User: The target is an ArsR family transcriptional regulator.

Target sequence: MKEDLALDRLAEQFREALREAVFLVRHMDTEFGITSNQLGTLRMVDGDGMRVSDVARNLGVKVPSATEQIIRLEHAGLVRRSPDPEDSRGVRVSLTPDGRRKLAVETERRESLLSDLLGQLGAAEQEKLREALPVIAKVTQMGFSTVG

Starting minibinder: MSFKERMSIALRRVDELLEEIEELLKGATPAQRKQLEKVANALRMLREMWREKRDNAEELAPQRQEGLADRAERIYEVVKEELAEIRAEQAAA

Predicted starting complex, target first:
């Protein structure tokens, strides 16, 4: 009984912390003119590109929703669509040169901002965060394997 | 090579890329001009950020320093490739 309540409170606190982190990310998105979701999509299709169906699966959305996001990125000149060489009915998405530059530059901007922000923490706080990150990554990976 | 040396190289490379952009602008179509101006604006912003990080290197942990320098080198390669594609387009016109 007490262990169940303590775990429930931890789950609530975890969810709340993630929600607040998302709000921070959204605030940064407003400042930079590209969302973190769009940046993640650019990262997915880097290199040889990715089928639209695989983008949708990785985003956890239906194909029409992923297609709408891809069309927005294409209109911005960041990606292009082409026929999938392995499936003539499929569509592959890859970065344009502008898209590759946008991905690299915006990643650097976010890393720099976050590093400056975390640098304002005291050493003890930084250490606590460093210790927590592998646990958060483990929980996240477990969730994608279970839910997805 | 030290972090400050790596970042000084990166900053020199930004200046070299900005000079290449000025040359490409001489033959640029309106579309190429717009693209080149985006690249130049990004490079100028990075130059300011990287100069600040280099000059305050002691405020960055070693792992952070290495990550930044690695990303700076990758950005150079990505931009260099983008400019090479524009140069090839101009030569084919």
């Amino acid at each position: 009984m007490k262990e169940d309540l303590a775990l429930d409170r931890l789950a609530e606190q975890f969810r709340e912390a993630l929600r607040e982190a998302v709000f921070l990310v959204r605030h940064m998105d407003t400042e930079f003119g590209i969302t973190s979701n769009q940046l993640g999509t650019l990262r997915m299709v880097d290199g040889d590109g990715m089928r639209v169906s695989d983008v949708a699966r990785n985003l956890g959305v239906k194909v029409p929703s992923a297609t709408e996001q891809i069309i927005r990125l294409e209109h911005a000149g960041l990606v292009r669509r082409s026929p999938d060489p392995e499936d003539s009915r499929g569509v592959r998405v890859s970065l344009t040169p502008d898209g590759r530059r946008k991905l690299a530059v915006e990643t650097e901007r976010r890393e720099s901002l976050l590093s400056d922000l975390l640098g304002q923490l005291g050493a003890a706080e930084q250490e606590k965060l460093r210790e927590a990150l592998p646990v958060i990554a483990k929980v996240t990976q477990m969730g994608f394997s279970t839910v997805g | 090579m030290s972090f400050k040396e790596r970042m000084s190289i990166a900053l020199r490379r930004v200046d070299e890329l900005l000079e290449e952009i000025e040359e490409l602008l001489k033959g640029a179509t309106p579309a190429q001009r717009k693209q080149l101006e985006k690249v130049a604006n990004a490079l100028r912003m990075l130059r300011e950020m990287w100069r600040e990080k280099r000059d305050n290197a002691e405020e960055l942990a070693p792992q952070r320093q290495e990550g930044l320098a690695d990303r700076a080198e990758r950005i150079y390669e990505v931009v260099k490739e983008e400019l090479a594609e524009i140069r090839a387009e101009q030569a084919a016109a």

Reply: All structures and mutation effects discussed here are computed predictions, not measurements.

User: The first variant is A42→E/L68→K. On binder helix 2, A42 rests against target V105; on helix 3, L68 grazes target E108. What is the predicted consequence for binding?

Reply: Predicted binding becomes stronger, and this becomes the running best. E42 forms a salt bridge with target R101, while K68 forms one with target E108 and hydrogen-bonds to S112. Matching these charges probably helps, though neither mutation is tested alone.

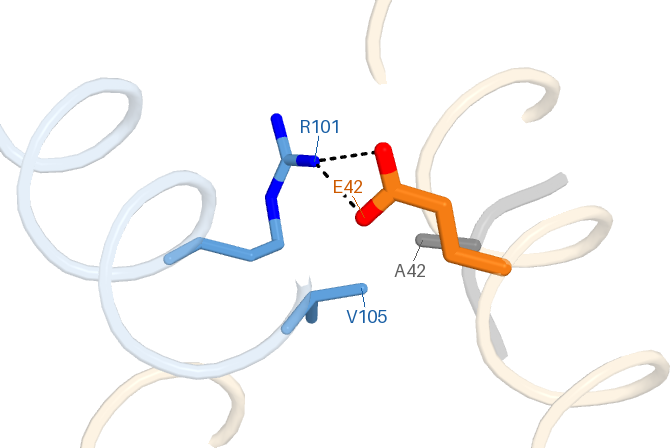
A42→E beside target R101 and V105, with the old side chain gray, the new one orange and target residues blue. Here and below, any dashes link polar atoms that lie close in one sampled model; only those that persist from model to model count as bonds in the text.

User: Binder L46, on helix 2, brushes target V105 and E108. R71, on helix 3, salt-bridges target E108 and contacts E111. In the model, does L46→K/R71→E tighten or loosen the complex?

Reply: It loosens the modelled complex greatly, so both mutations are dropped. No reliable pose emerges. A glutamate at 71 may repel target E108, and lysine may be ill suited to the nonpolar surface of target V105.

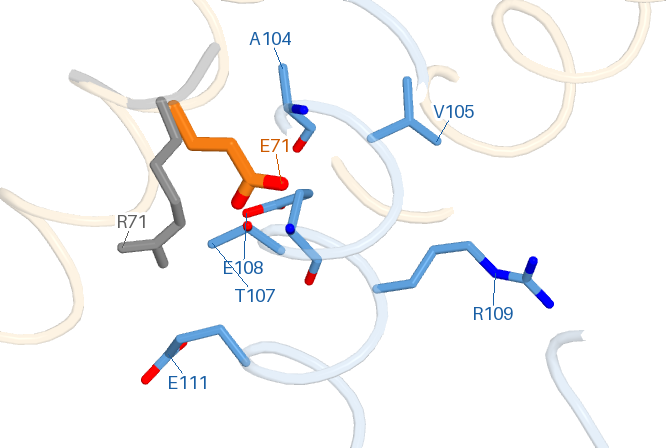
R71→E laid onto the earlier design's pose, near target E108 and E111.

User: Binder K53, on helix 2, pairs with target D116. E82, on helix 3, lies against target P97 and salt-bridges R101, close to the like-charged D98. Should I expect K53→Q/E82→N to leave binding intact or change it?

Reply: Expect a change for the worse; the running best stands. Q53 hydrogen-bonds to target S112 and N82 to target R101. Both original salt bridges disappear, as do those made by binder K38 and K68, and the hydrogen bonds apparently cannot compensate.

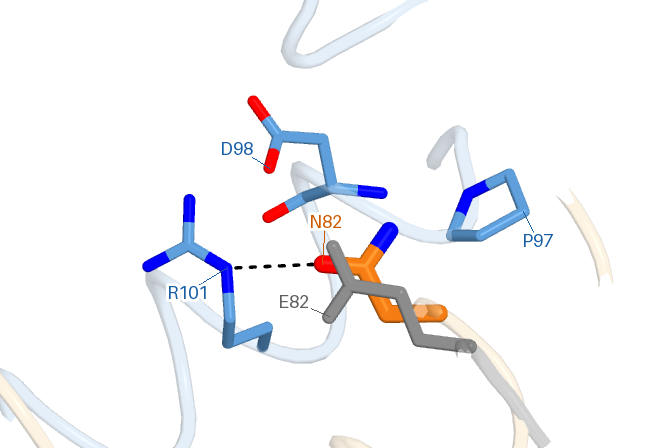
E82→N beside target P97, D98 and R101.

User: What does L60→A/E81→R/E82→R/E85→H do to predicted binding? Binder loop residue L60 grazes target S115. On helix 3, E81 has no steady partner, while E82 and E85 pair with target R101 and R100, respectively.

Reply: Predicted binding becomes much weaker, and the variant is set aside. Its placement is uncertain, but removing acids and adding arginines near two target arginines plausibly turns attraction into repulsion.

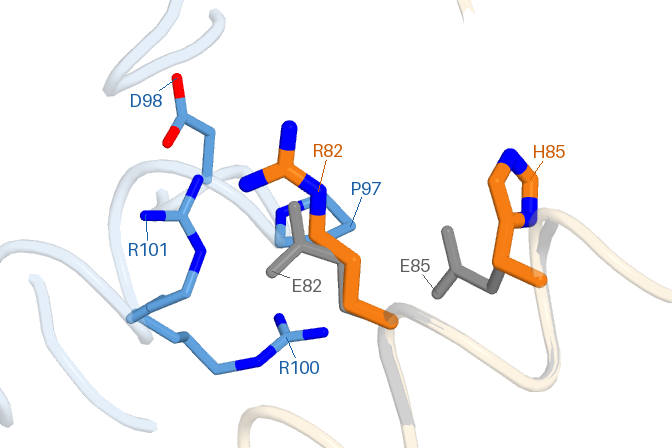
E82→R/E85→H laid onto the earlier design's pose, near target P97, D98, R100 and R101.

User: Binder W50, on helix 2, lies against target E108 and hydrogen-bonds to it, sharing that partner with binder R71. Does W50→Y/R71→E tighten or loosen the modelled complex?

Reply: It loosens the modelled complex and is not kept. The pose shifts: Y50 has no lasting contact, E71 touches target A104 near the like-charged E108, and binder K53 switches from target D116 to E108. Losing two of that glutamate's original partners is a likely cause.

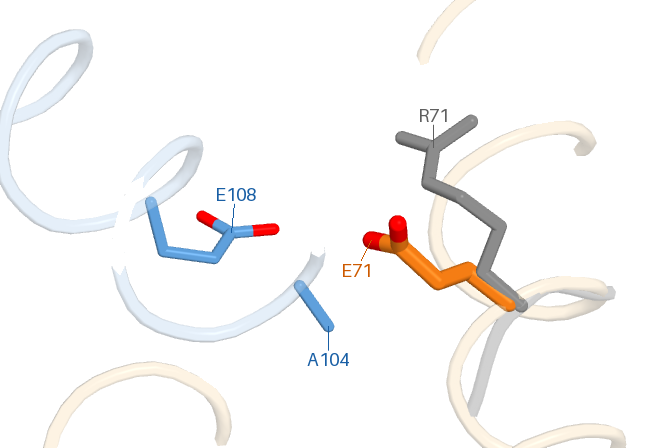
R71→E near target A104 and E108, with the old binder laid onto the new pose.

User: Should I expect K53→H/V79→W to alter binding? Binder K53 pairs with target D116, and V79, on helix 3, sits against target R101.

Reply: Yes, expect it to be far worse, leaving the running best in place. With no dependable pose, the reasons are tentative: mostly neutral histidine would replace the salt bridge poorly, and tryptophan may crowd target R101.

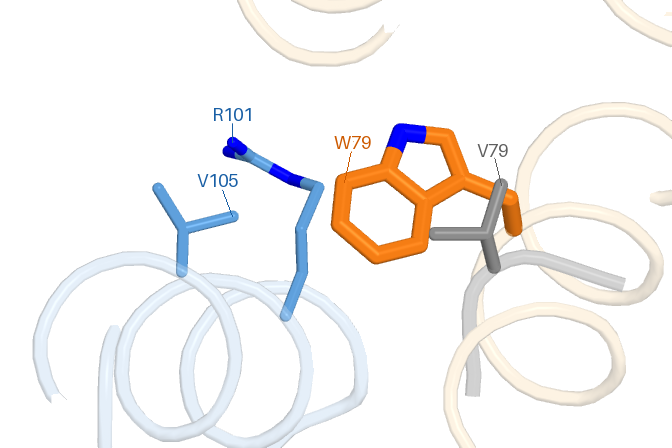
V79→W with target R101 and V105.

User: Binder M49, on helix 2, contacts target E108 and S112; I75, on helix 3, contacts target A104 and E108. How does M49→F/I75→V affect binding?

Reply: Binding is predicted to weaken, so the variant is dropped. F49 touches only target S112, while V75 touches target A104 and V105. A rigid ring may fit less well than flexible methionine, but the two effects are not separated.

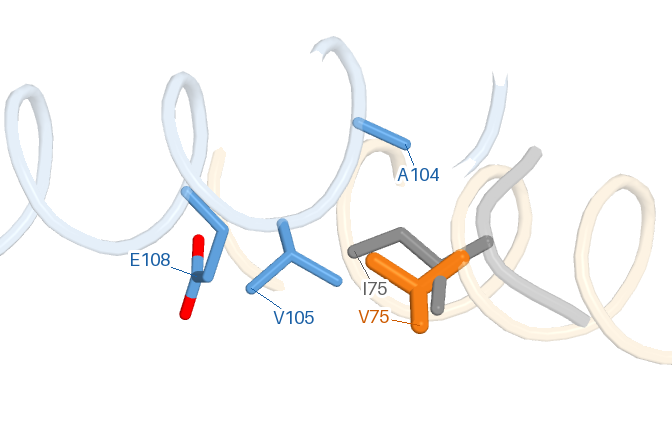
I75→V beside target A104, V105 and E108.

User: Binder V39, on helix 2, leans on target R101, and R64, on helix 3, skims target S115 and L118. Is the modelled complex tighter or looser with V39→A/R64→Q?

Reply: It is tighter in the model, and both mutations join the running best. A39 still contacts target R101, and Q64 hydrogen-bonds to target S115. A small residue seems sufficient at 39, while glutamine may turn a marginal contact into a defined one.

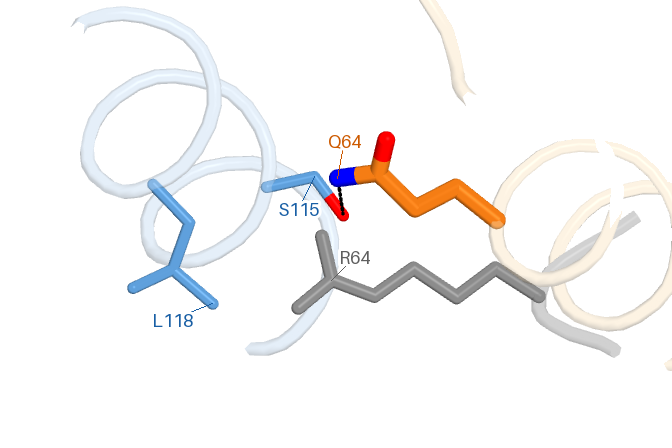
R64→Q beside target S115 and L118.

User: Would you expect Q35→I/M49→E/K68→G/R74→G to preserve or change binding? Binder Q35, on helix 2, grazes target P97, D98 and R101. M49 contacts target E108 and S112, K68 salt-bridges target E108, and R74, on helix 3, has no steady partner.

Reply: The expected change is for the worse, so none is kept. E49 gains a salt bridge to target R109, but I35 only brushes target R101 and neither glycine holds a contact. Two glycines may also destabilize helix 3.

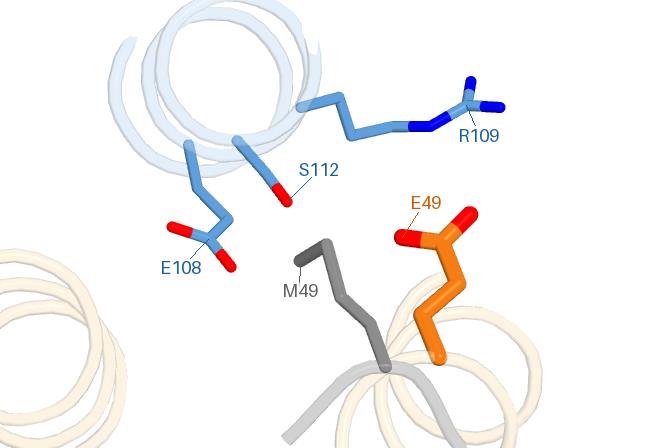
M49→E beside target E108, R109 and S112.

User: Binder A39 and V79 touch target R101, E42 salt-bridges target R101 and K102, and W50 hydrogen-bonds to target E108. What consequence does A39→E/E42→R/W50→R/V79→E have?

Reply: Computed binding becomes much weaker, and the running best stays. No pose can be trusted. R42 would face two positive target residues, and the new glutamates may be costly to bury where nonpolar side chains fit.

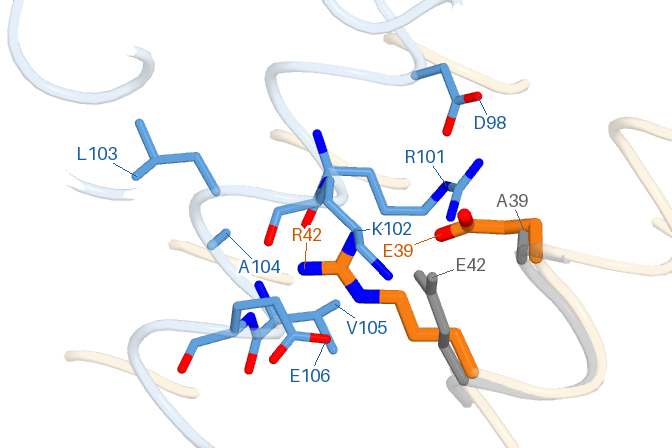
A39→E/E42→R laid onto the earlier design's pose, near target D98, R101, K102 and V105.

User: Does K68→A/E82→R tighten or loosen the predicted complex? Binder K68 pairs with target E108, and E82 with target R101.

Reply: It loosens the predicted complex sharply and is discarded. A68 makes no stable contact, R82 retains only target P97, and binder K38 loses its bridge to target D98. Repulsion between R82 and target R101 probably contributes.

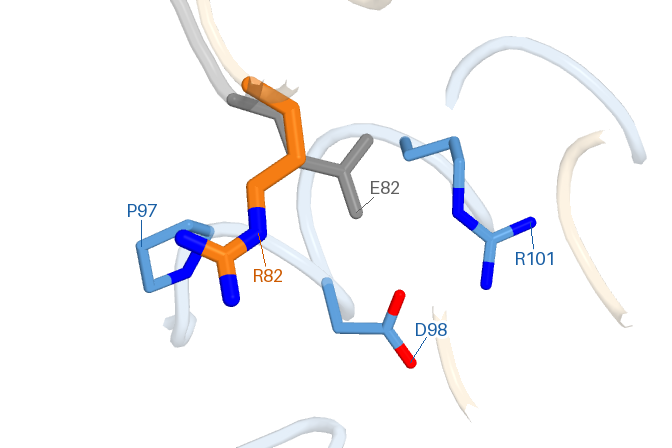
E82→R beside target P97, D98 and R101.

User: Binder Q35 lightly touches target P97, D98 and R101, the patch where binder E82 sits. I75 contacts target A104 and E108, and E85 now just grazes target P97. Should I expect Q35→R/I75→V/E82→Y/E85→I to leave binding intact or change it?

Reply: Expect a change for the better; all four enter the running best. R35 salt-bridges target D98, which binder K38 releases. Y82 covers target P97, D98 and R101 and hydrogen-bonds to D98. I85 rests on target P97, and V75 on target E108. The gain plausibly comes from covering the proline and giving the aspartate partners in place of a neighboring acid. I75→V also appears in a losing variant, so its own value is unclear.

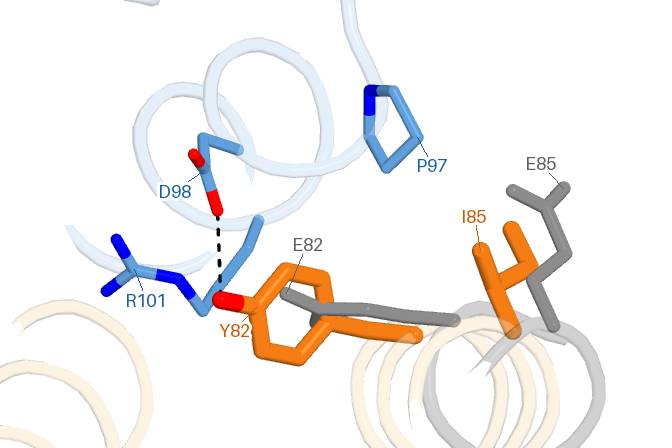
E82→Y/E85→I beside target P97, D98 and R101.

User: What happens to binding with I9→E/R35→E/E42→F/W50→F? Binder I9, on helix 1, has no regular target contact. R35 pairs with target D98, E42 with target R101 and K102, and W50 hydrogen-bonds to target E108.

Reply: Predicted binding becomes far weaker, and nothing carries forward. The model settles on no clear pose. Phenylalanines cannot supply those salt bridges or that hydrogen bond, E35 may repel target D98, and E9 could disturb the binder's fold.

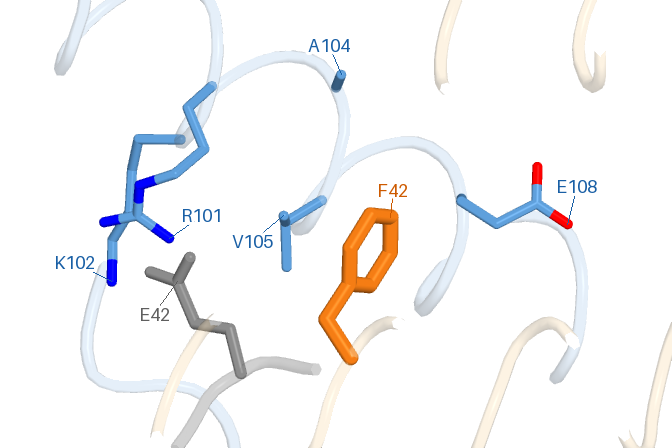
E42→F with target R101, K102 and V105.

User: Binder M45, on helix 2, lies against target R109, and L60 now brushes target D116. R35 and W50 still engage target D98 and E108. Does R35→K/M45→A/W50→R/L60→Y tighten or loosen the model's complex?

Reply: It loosens in the model, so the running best holds. K35 touches target D98 without a salt bridge, A45 loses contact, and Y60 remains peripheral. R50 bridges to target E108 while binder R71 stops doing so, suggesting an exchange that cannot offset the losses.

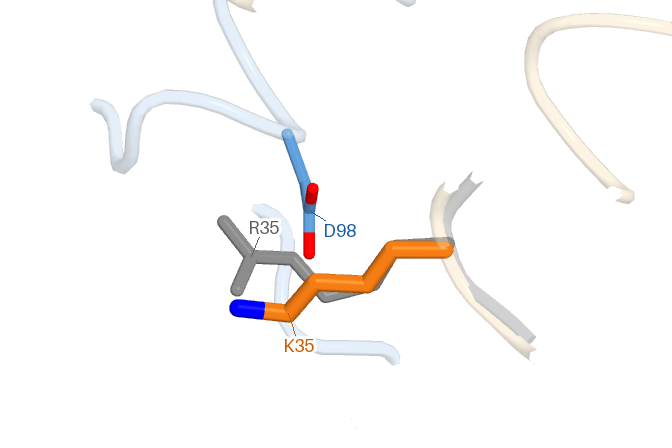
R35→K beside target D98.

User: Binder K38, on helix 2, and A39 now only skim target R101, while R35 and K53 pair with target D98 and D116. Is R35→L/K38→R/A39→S/K53→R expected to change binding?

Reply: Yes, it is predicted to be much worse and is not adopted. R53 keeps its salt bridge and S39 hydrogen-bonds to target R101, but L35 scarcely reaches target D98, and R38 brings positive charge near target R101. Those last two changes seem the likeliest costs.

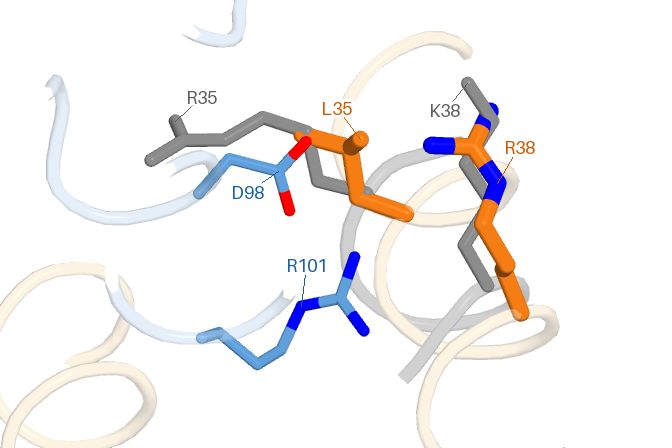
R35→L/K38→R beside target D98 and R101.

User: With binder R35 bridging to target D98 and A39 grazing target R101, what effect does R35→K/A39→W have?

Reply: Predicted binding weakens greatly, and the variant is rejected. W39 lies against target R101, but K35 has no steady partner and binder Y82 loses its hydrogen bond to target D98. The bulky ring may push this part of the interface apart.

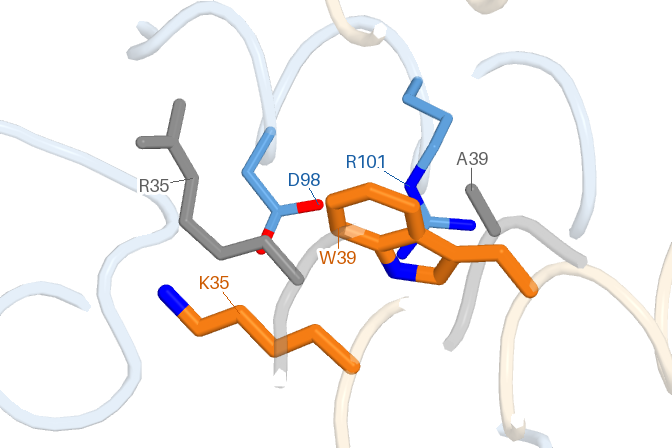
R35→K/A39→W beside target D98 and R101.

User: Which design is best overall, and what does this target want from a binder?

Reply: The best carries Q35→R/V39→A/A42→E/R64→Q/L68→K/I75→V/E82→Y/E85→I. It is predicted to bind far better than the start, with a confidently modelled interface.

Final sequence: MSFKERMSIALRRVDELLEEIEELLKGATPAQRKRLEKAANELRMLREMWREKRDNAEELAPQQQEGKADRAERVYEVVKEYLAIIRAEQAAA

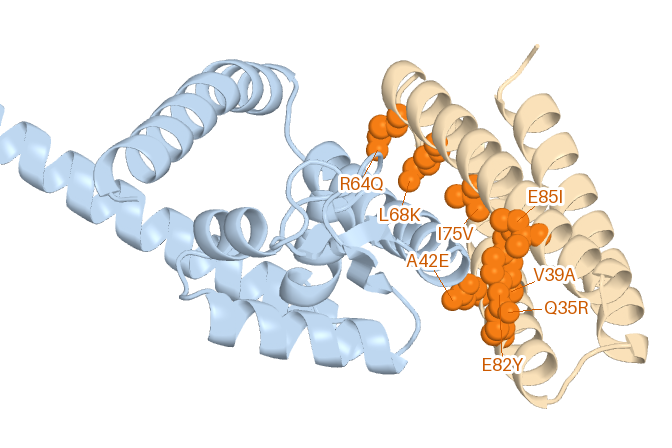
The whole final complex, with the target pale blue, the binder pale orange and side chains that differ from the start as orange spheres.

The predictions favor binder helices 2 and 3 matching the charges along the target's helical stretch from P97 to D116. Around target P97 and D98, that means arginine at binder position 35, tyrosine at 82 and a nonpolar residue at 85. Target R101 and K102 suit an acid at 42, with a small residue at 39.

In the middle, the favored binder sets nonpolar M45, L46, M49 and V78 against target A104, V105 and R109, and surrounds target E108 with hydrogen-bonding W50, positive R71 and aliphatic V75. Farther along, binder Q64 and K68 hydrogen-bond to target S115 and S112, respectively, and binder K53 and K68 pair with target D116.

The predictions disfavor variants with arginine at 38, 42 or 82, near target R101, tryptophan at 39 or 79, an acid at 71, glycines in helix 3, or replacements for R35, M49, W50 or K53. Because every variant combines mutations, each preference for a single position remains an inference.